Fitting a minibinder to a charged face of YjbR

How does a small protein hold on to a surface that is both oily and charged? On this face of the YjbR protein from Actinomycetota, a sheet and its loops present aromatic and aliphatic side chains among many arginines and lysines. A binder has to cover the nonpolar patches while leaving the charges either paired or in water.

The target sequence is: MGLRTVRGVSVDEALRMVLMLPEVDQRQHGKDIGFRVRDRAFAYLCAYDLTMLVKASREDTAALVEDDPRAYKKARASGRIGWVQVRLRKAHEDELGDLITEAWRMTAPPLIVARADLPLC

The starting design, a helical minibinder of 90 residues, is: HKLTVKEAIEKIEEKVEEALENAKNDDDFEAVLDGLFEVKGIVSELDEELAKAVSKIVFKVMTGEDDEESPQEVLKKAVEKIIKYLEENQ

Backbone model:
Amino acid sequence: MGLRTVRGVSVDEALRMVLMLPEVDQRQHGKDIGFRVRDRAFAYLCAYDLTMLVKASREDTAALVEDDPRAYKKARASGRIGWVQVRLRKAHEDELGDLITEAWRMTAPPLIVARADLPLC
Amino acid sequence: HKLTVKEAIEKIEEKVEEALENAKNDDDFEAVLDGLFEVKGIVSELDEELAKAVSKIVFKVMTGEDDEESPQEVLKKAVEKIIKYLEENQ
């Protein structure tokens, strides 16, 4: 029995995944939370709907939706950047964590991303 | 004191105008999403059940099949539906 066979991520678990990332700021919108790094949004936690909206490339969004339409739905996109809607009750924890981390990496300034990649003593 | 529907609509219109200004020349939906979440926050101060219904309106607009709509058109469309819903249900 592995983690990859379990579906479902709680709101609290999703919040912890995001808050582990460097320099993340939260903005409350009722029960919903917007997440920003250096004033740029990369994810929204939609507690009313038990979903997240996460920034992704158009290509990654298409692949996620094709591979797991129970968990992922395409949200609107412009240029090379899309957004993907994640149904928390259907998502796998490790895959969602990777998606959130990539959204942060594509949004944060390069120096902040490079600093996060350096080994710490 | 409690937020009225009229006060909520006024706040919504102010936040939408700010979001439209931020979305000028914007090539992604960041400003739109920020604006829509501000609107959902205002509605949640009014009533939790209304906030849930508004979330469904936002969802339908954001997952619509017309990828040709600009960010500004999407925001305006969503807000029109939300305001109409609030007026009809208060």

Every structure and outcome here comes from calculation, with no affinity measured. Each candidate is made from the running best, initially the starting design, and compared with it. Substitutions are always in the binder.

We begin with E30I+F59R+T63H. The binder's Glu30 forms salt bridges with the target's Arg40 and Lys55, while Phe59 rests against target Gln85 and Thr63 against target Lys73. Predicted affinity falls sharply. Ile30 meets target Trp83, Arg59 pairs with target Asp49, and His63 hydrogen bonds to Gln85. These gains apparently do not repay the lost salt bridges and backbone hydrogen bonds, though no single substitution can be blamed.

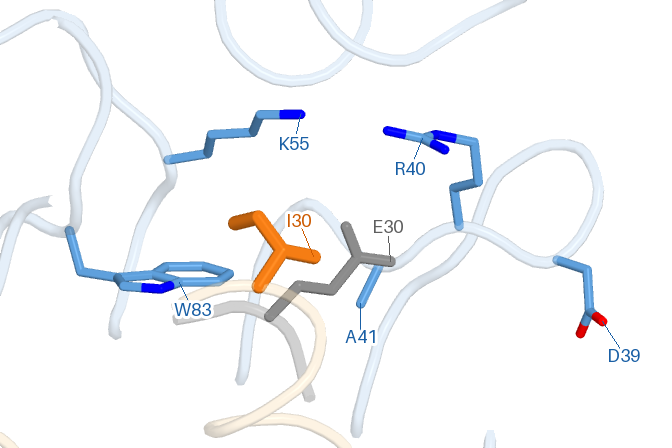
E30I is shown near target Arg40, Lys55 and Trp83, with the old side chain gray, the new one orange and target residues blue. The close-ups each come from a single predicted structure, whose polar contacts are dashed; the text follows the consensus of the predictions, so the two can differ.

E30F+L33F+T63Y replaces Glu30 and Thr63 again, along with Leu33, which lies against the target's Tyr44 and Trp83. This candidate ranks lower. Both new phenylalanines reach Trp83, and Tyr63 touches target Leu53, Ala75 and Gln85, but position 33 leaves Tyr44 and position 30 loses its salt bridges. The added bulk may shift how the binder sits.

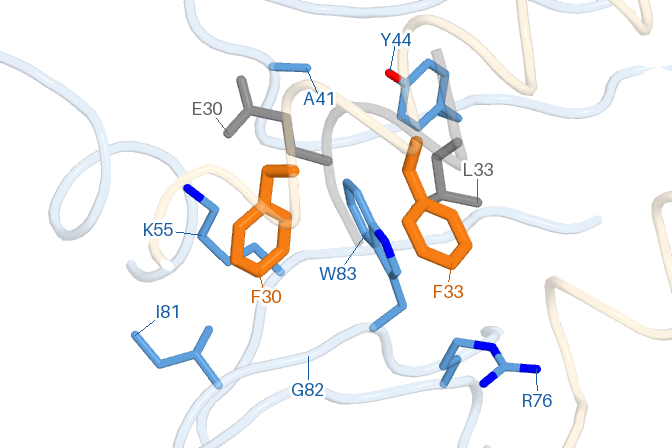
E30F and L33F are shown with target Tyr44, Lys55, Arg76 and Trp83.

F29Y adds a hydroxyl to a binder loop residue that lies along the target's Arg76, Ala77 and Ser78. The calculation disfavors it. Tyr29 keeps those neighbors and adds target Trp83, but the binder's Asp27 loses its backbone hydrogen bond with Ser78, and Glu30 parts from target Arg40. Even a small addition seems to rearrange this loop.

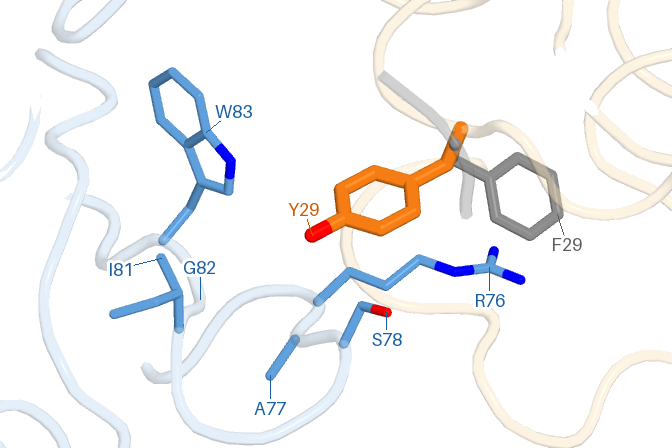
F29Y is shown near target Arg76, Ala77, Ser78 and Trp83, with the old binder laid onto the new pose.

L33A shortens the leucine that meets the target's Tyr44 and Trp83. This is expected to hurt badly. Ala33 makes no lasting contact, and the binder's Phe29 and Glu30 now lean on Trp83. A methyl group is probably too small to cover these aromatic rings.

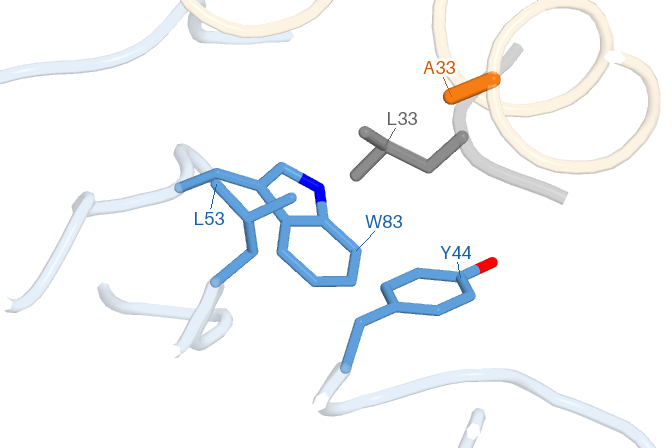
L33A is shown with target Tyr44, Leu53 and Trp83.

D28M+E30A+E38Y removes acids from the binder: Asp28 beside target Ile81, Glu30 with its salt bridges, and Glu38, which pairs with target Arg27 and touches His29. The ranking is essentially unchanged, so the running best stays. The new residues only graze the target, while the binder's Asp27 picks up target Lys55. Glu30 is therefore dispensable in this combination, perhaps because a neighboring acid stands in.

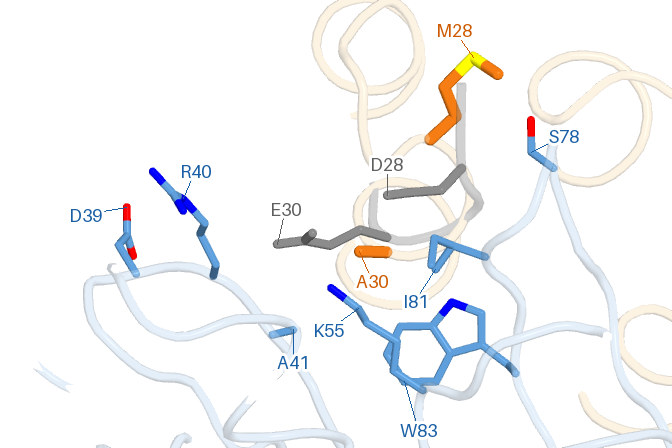
E30A and D28M are shown near target Arg40, Lys55, Ser78 and Ile81.

D66S alters a binder loop residue that has a backbone hydrogen bond with the target's Arg76. Predicted affinity holds steady, and the substitution is left behind. Ser66 keeps that bond, which suggests it does not depend on the acid.

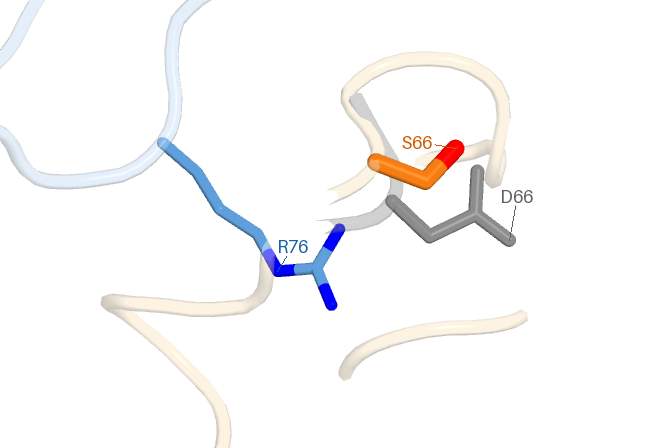
D66S is shown beside target Arg76.

F59M exchanges the ring in the binder's third helix that rests against target Gln85. This candidate is expected to be a stronger binder, and it becomes the running best. Met59 contacts the target's Cys46 and Leu53 instead. A flexible, nonpolar chain can plausibly settle into a hydrophobic patch that the rigid ring does not reach.

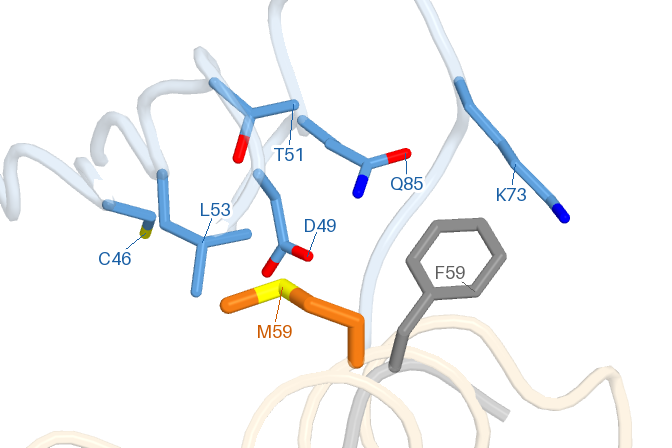
F59M is shown with target Cys46, Leu53 and Gln85.

With Met59 in place, we try D34Y+E38M+K52I. The binder's Asp34 now pairs with target Arg36 and has a backbone hydrogen bond with Tyr44; Glu38 pairs with target Arg27, and Lys52 touches target Tyr48. The candidate ranks far lower. Tyr34 meets target His29, Met38 only brushes it, and Ile52 stays on Tyr48. Removing both acids from this basic corner may be the cost, although their effects are not separated.

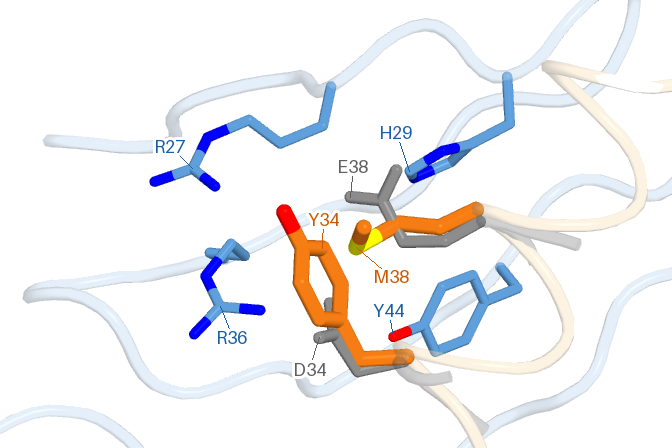
D34Y and E38M are shown with target Arg27, His29, Arg36 and Tyr44.

P71V changes a proline in the binder's fourth helix that has no lasting contact with the target. Predicted affinity falls. Val71 makes none either, while the binder's Asp28 and Lys52 slip off target Ile81 and Tyr48. The contacts offer no direct explanation; proline may help shape the start of this helix.

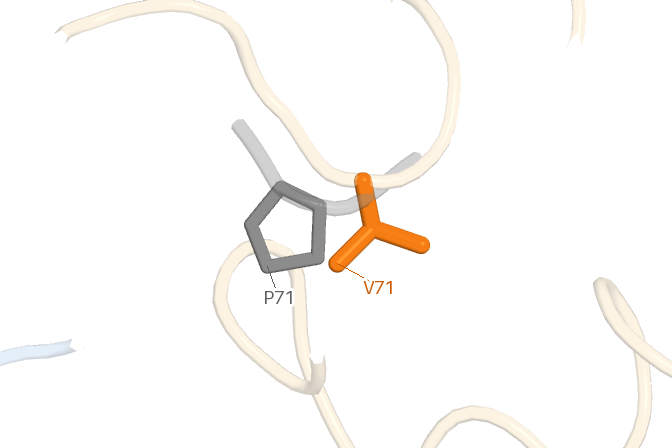
P71V is shown with no target residue close enough to be drawn.

F29I puts a branched chain in place of the ring along the target's Arg76, Ala77 and Ser78. It is expected to hurt. Ile29 retains those contacts and adds target Trp83, but the binder's Asp27 loses its bond with Ser78, and Asp28 loses target Lys55 and Ile81. As with tyrosine, the surrounding loop seems sensitive to the shape at position 29.

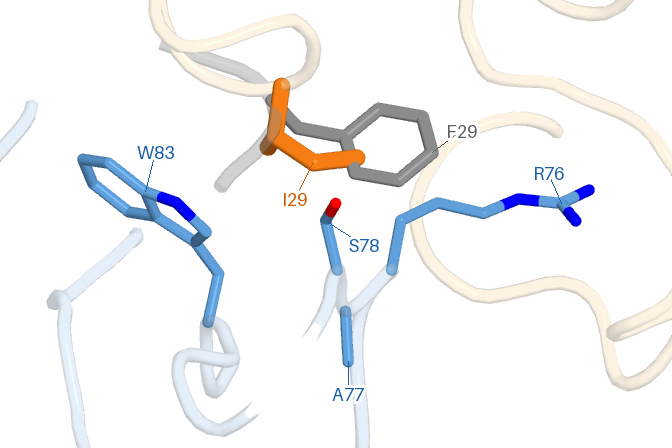
F29I is shown with target Arg76, Ala77, Ser78 and Trp83.

F37Q replaces a ring in the binder's second helix that touches the target's His29, Asp32, Tyr44, Cys46 and Leu53. The result is a weaker predicted binder. Gln37 keeps only His29 and Tyr44, and the backbone hydrogen bond with His29 disappears. A polar amide is probably a poor cover for the patch at Cys46 and Leu53.

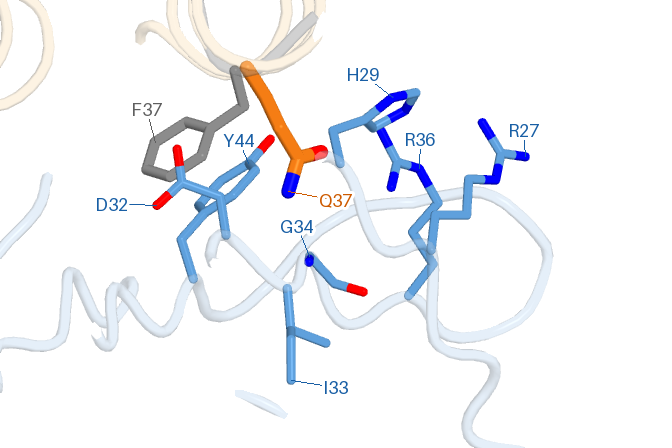
F37Q is shown near target His29, Asp32 and Tyr44.

T63L swaps a threonine that, in the running best, touches the target's Lys73, Ala75 and Gln85. The calculation shows no real preference, and threonine stays. Leu63 meets the same residues, so the hydroxyl appears unnecessary and the extra carbon seems to find nothing new.

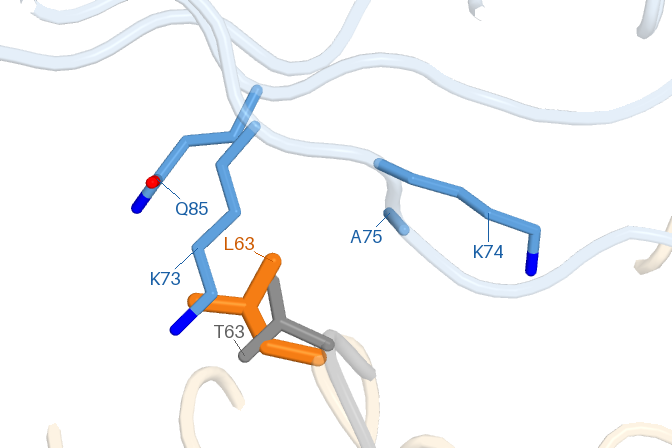
T63L is shown with target Lys73, Ala75 and Gln85.

Next comes A51I+S55T+Y85F. The binder's Ala51 and Ser55 both touch target Tyr48, Ser55 also hydrogen bonds to target Asp49, and Tyr85 has no steady contact. Predicted affinity rises, and all these substitutions join Met59 in the new running best. Ile51 and Thr55 lie against Tyr48, Thr55 touches Asp49 without the hydrogen bond, and Phe85 stays clear of the target. The binder's Asp67 also gains a salt bridge with target Arg58. Larger, branched side chains may cover the tyrosine better, but the credit belongs to the set.

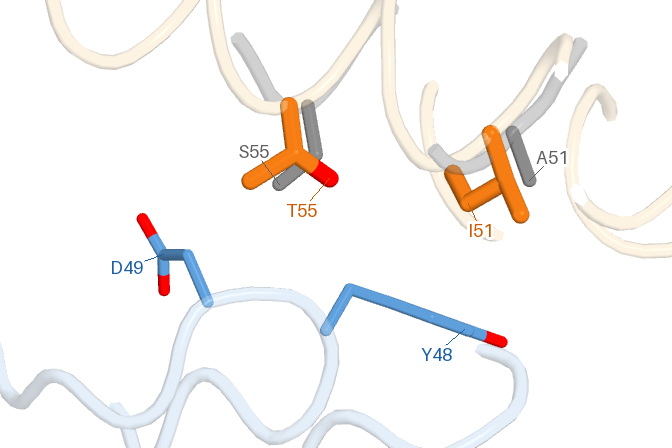
S55T and A51I are shown with target Tyr48 and Asp49.

M62L changes a binder residue that lies against the target's Arg76 and joins it through a backbone-to-backbone hydrogen bond. It ranks about level and is not kept. Leu62 preserves the bond while losing the packing contact, suggesting that the main chain matters more here.

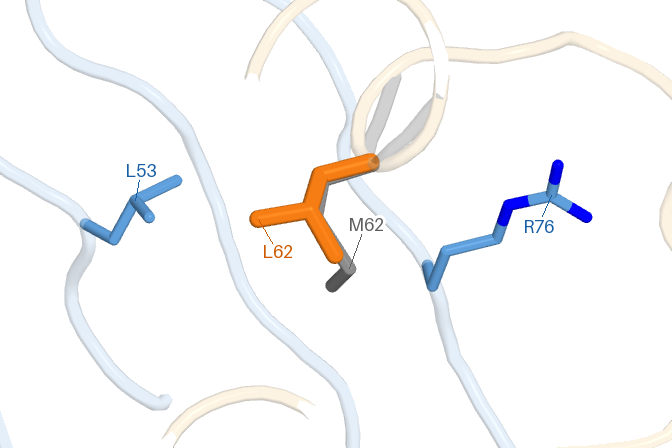
M62L is shown with target Leu53 and Arg76.

E38Q neutralizes a glutamate that by now touches only the target's His29. Predicted affinity hardly moves, and Glu38 remains. Gln38 just skims His29, and the binder's Asp34 loses a salt bridge with target Arg27. The charge at position 38 appears to contribute little in this setting.

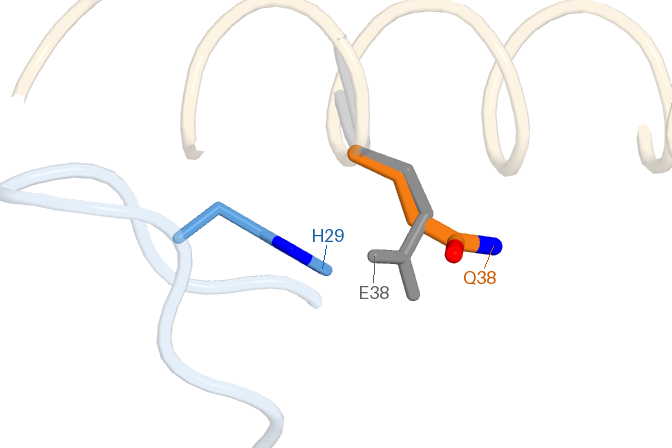
E38Q is shown beside target His29.

L33F+E48P+D67L alters Leu33 against the target's Tyr44 and Trp83, Glu48 in faint contact with target Lys31, and Asp67, which pairs with target Arg58 and Lys74. The calculation strongly disfavors it. Phe33 keeps both aromatic partners and adds target Arg76, while Pro48 and Leu67 make no steady contact. Lost salt bridges, crowding by the ring, or a proline disturbing the third helix could each contribute.

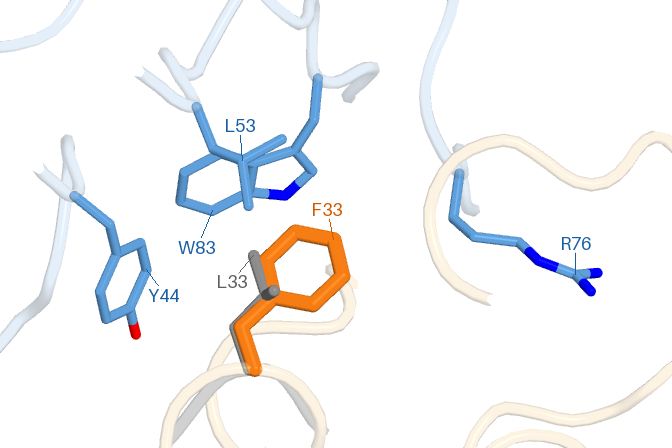
L33F is shown with target Tyr44, Leu53, Arg76 and Trp83.

D66S returns on the current running best, where Asp66 still has its backbone hydrogen bond with the target's Arg76. Again the ranking barely shifts, and aspartate stays. Serine preserves the bond as before, consistent with a tolerant position.

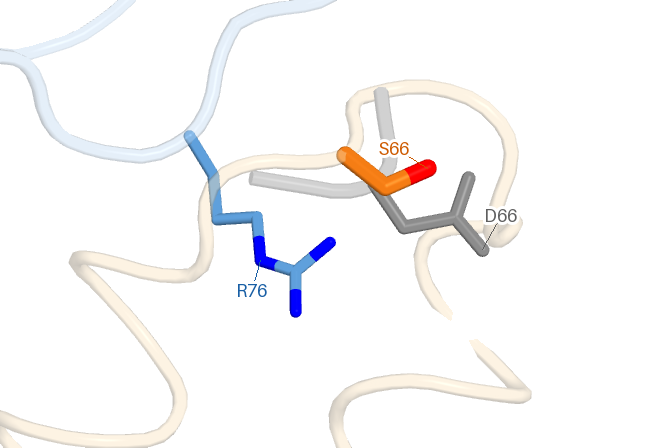
D66S is shown next to target Arg76.

V74K replaces a valine in the binder's fourth helix that rests against target Arg76. This is expected to be a much weaker binder. Lys74 brings a positive charge close to that arginine, which already has the binder's Lys77 nearby, and binder Asp28 loses its hold on target Lys55, Ile81 and Trp83. Repulsion in place of nonpolar contact is the likely cause.

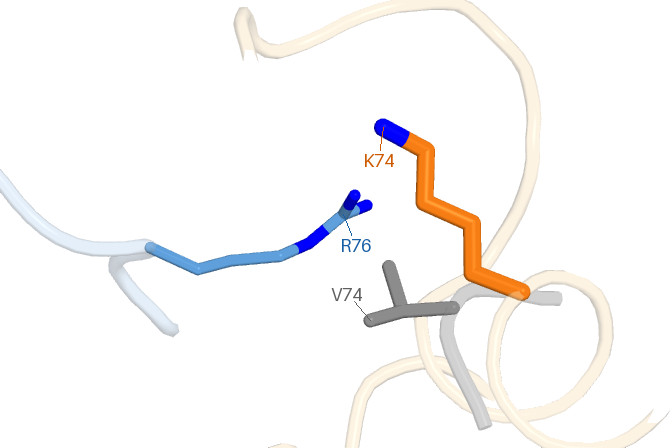
V74K is shown beside target Arg76.

F29T puts a small polar residue where the ring lies along the target's Arg76, Ala77 and Ser78. It ranks lower. Thr29 reaches only Arg76, and the binder's Asp27 and Asp28 lose contacts much as they do with isoleucine. Since tyrosine, isoleucine and threonine all fall short, phenylalanine's particular shape seems to hold this loop in place.

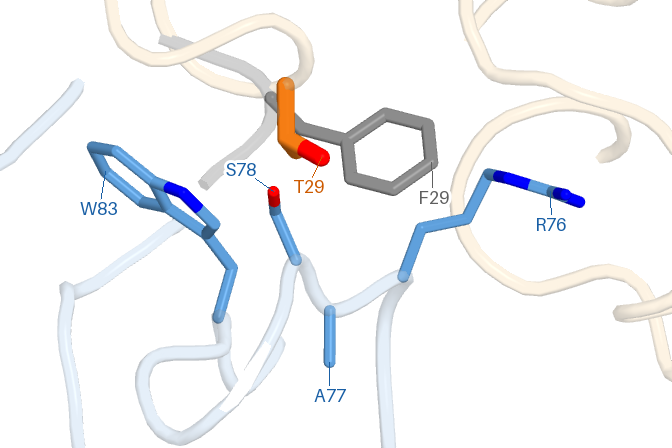
F29T is shown with target Arg76, Ala77, Ser78 and Trp83.

The best design overall carries A51I+S55T+F59M+Y85F. It ranks far higher than the start, and its interface is predicted with confidence.

Its sequence is: HKLTVKEAIEKIEEKVEEALENAKNDDDFEAVLDGLFEVKGIVSELDEELIKAVTKIVMKVMTGEDDEESPQEVLKKAVEKIIKFLEENQ

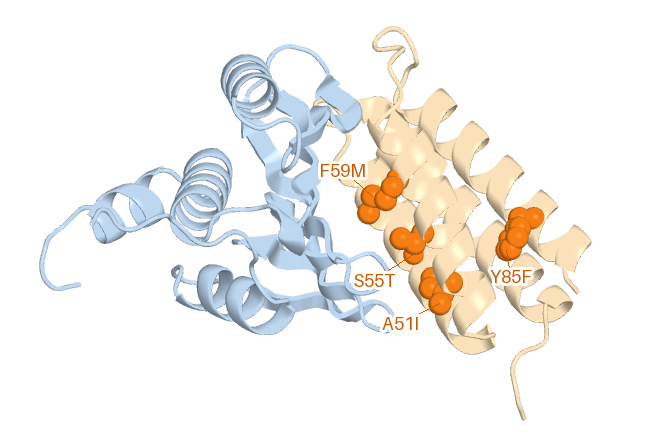
The final complex is shown with the target pale blue, the binder pale orange and the side chains that differ from the start as orange spheres.

So what does this target want? The predictions favor a fitted nonpolar center: the binder's Leu33 against target Tyr44 and Trp83, Phe37 and a flexible Met59 over target Cys46 and Leu53, and Phe29 along target Arg76 to Ser78. They also favor branched Ile51 and Thr55 at target Tyr48, with the caveat that these arrive together with Phe85.

Around that center, the modelled binder meets the target's basic residues with acids at positions 28, 30, 34, 67 and 69, although those at 28 and 30 can be replaced in one combination without a predicted loss. Target Arg76 is held by backbone hydrogen bonds, a salt bridge and the binder's nonpolar Val74. Binder positions 38, 62, 63 and 66 tolerate modest changes.

The calculations advise against shrinking Leu33, making position 37 polar, exchanging Phe29 or Pro71, and above all bringing another positive charge up to the target's Arg76.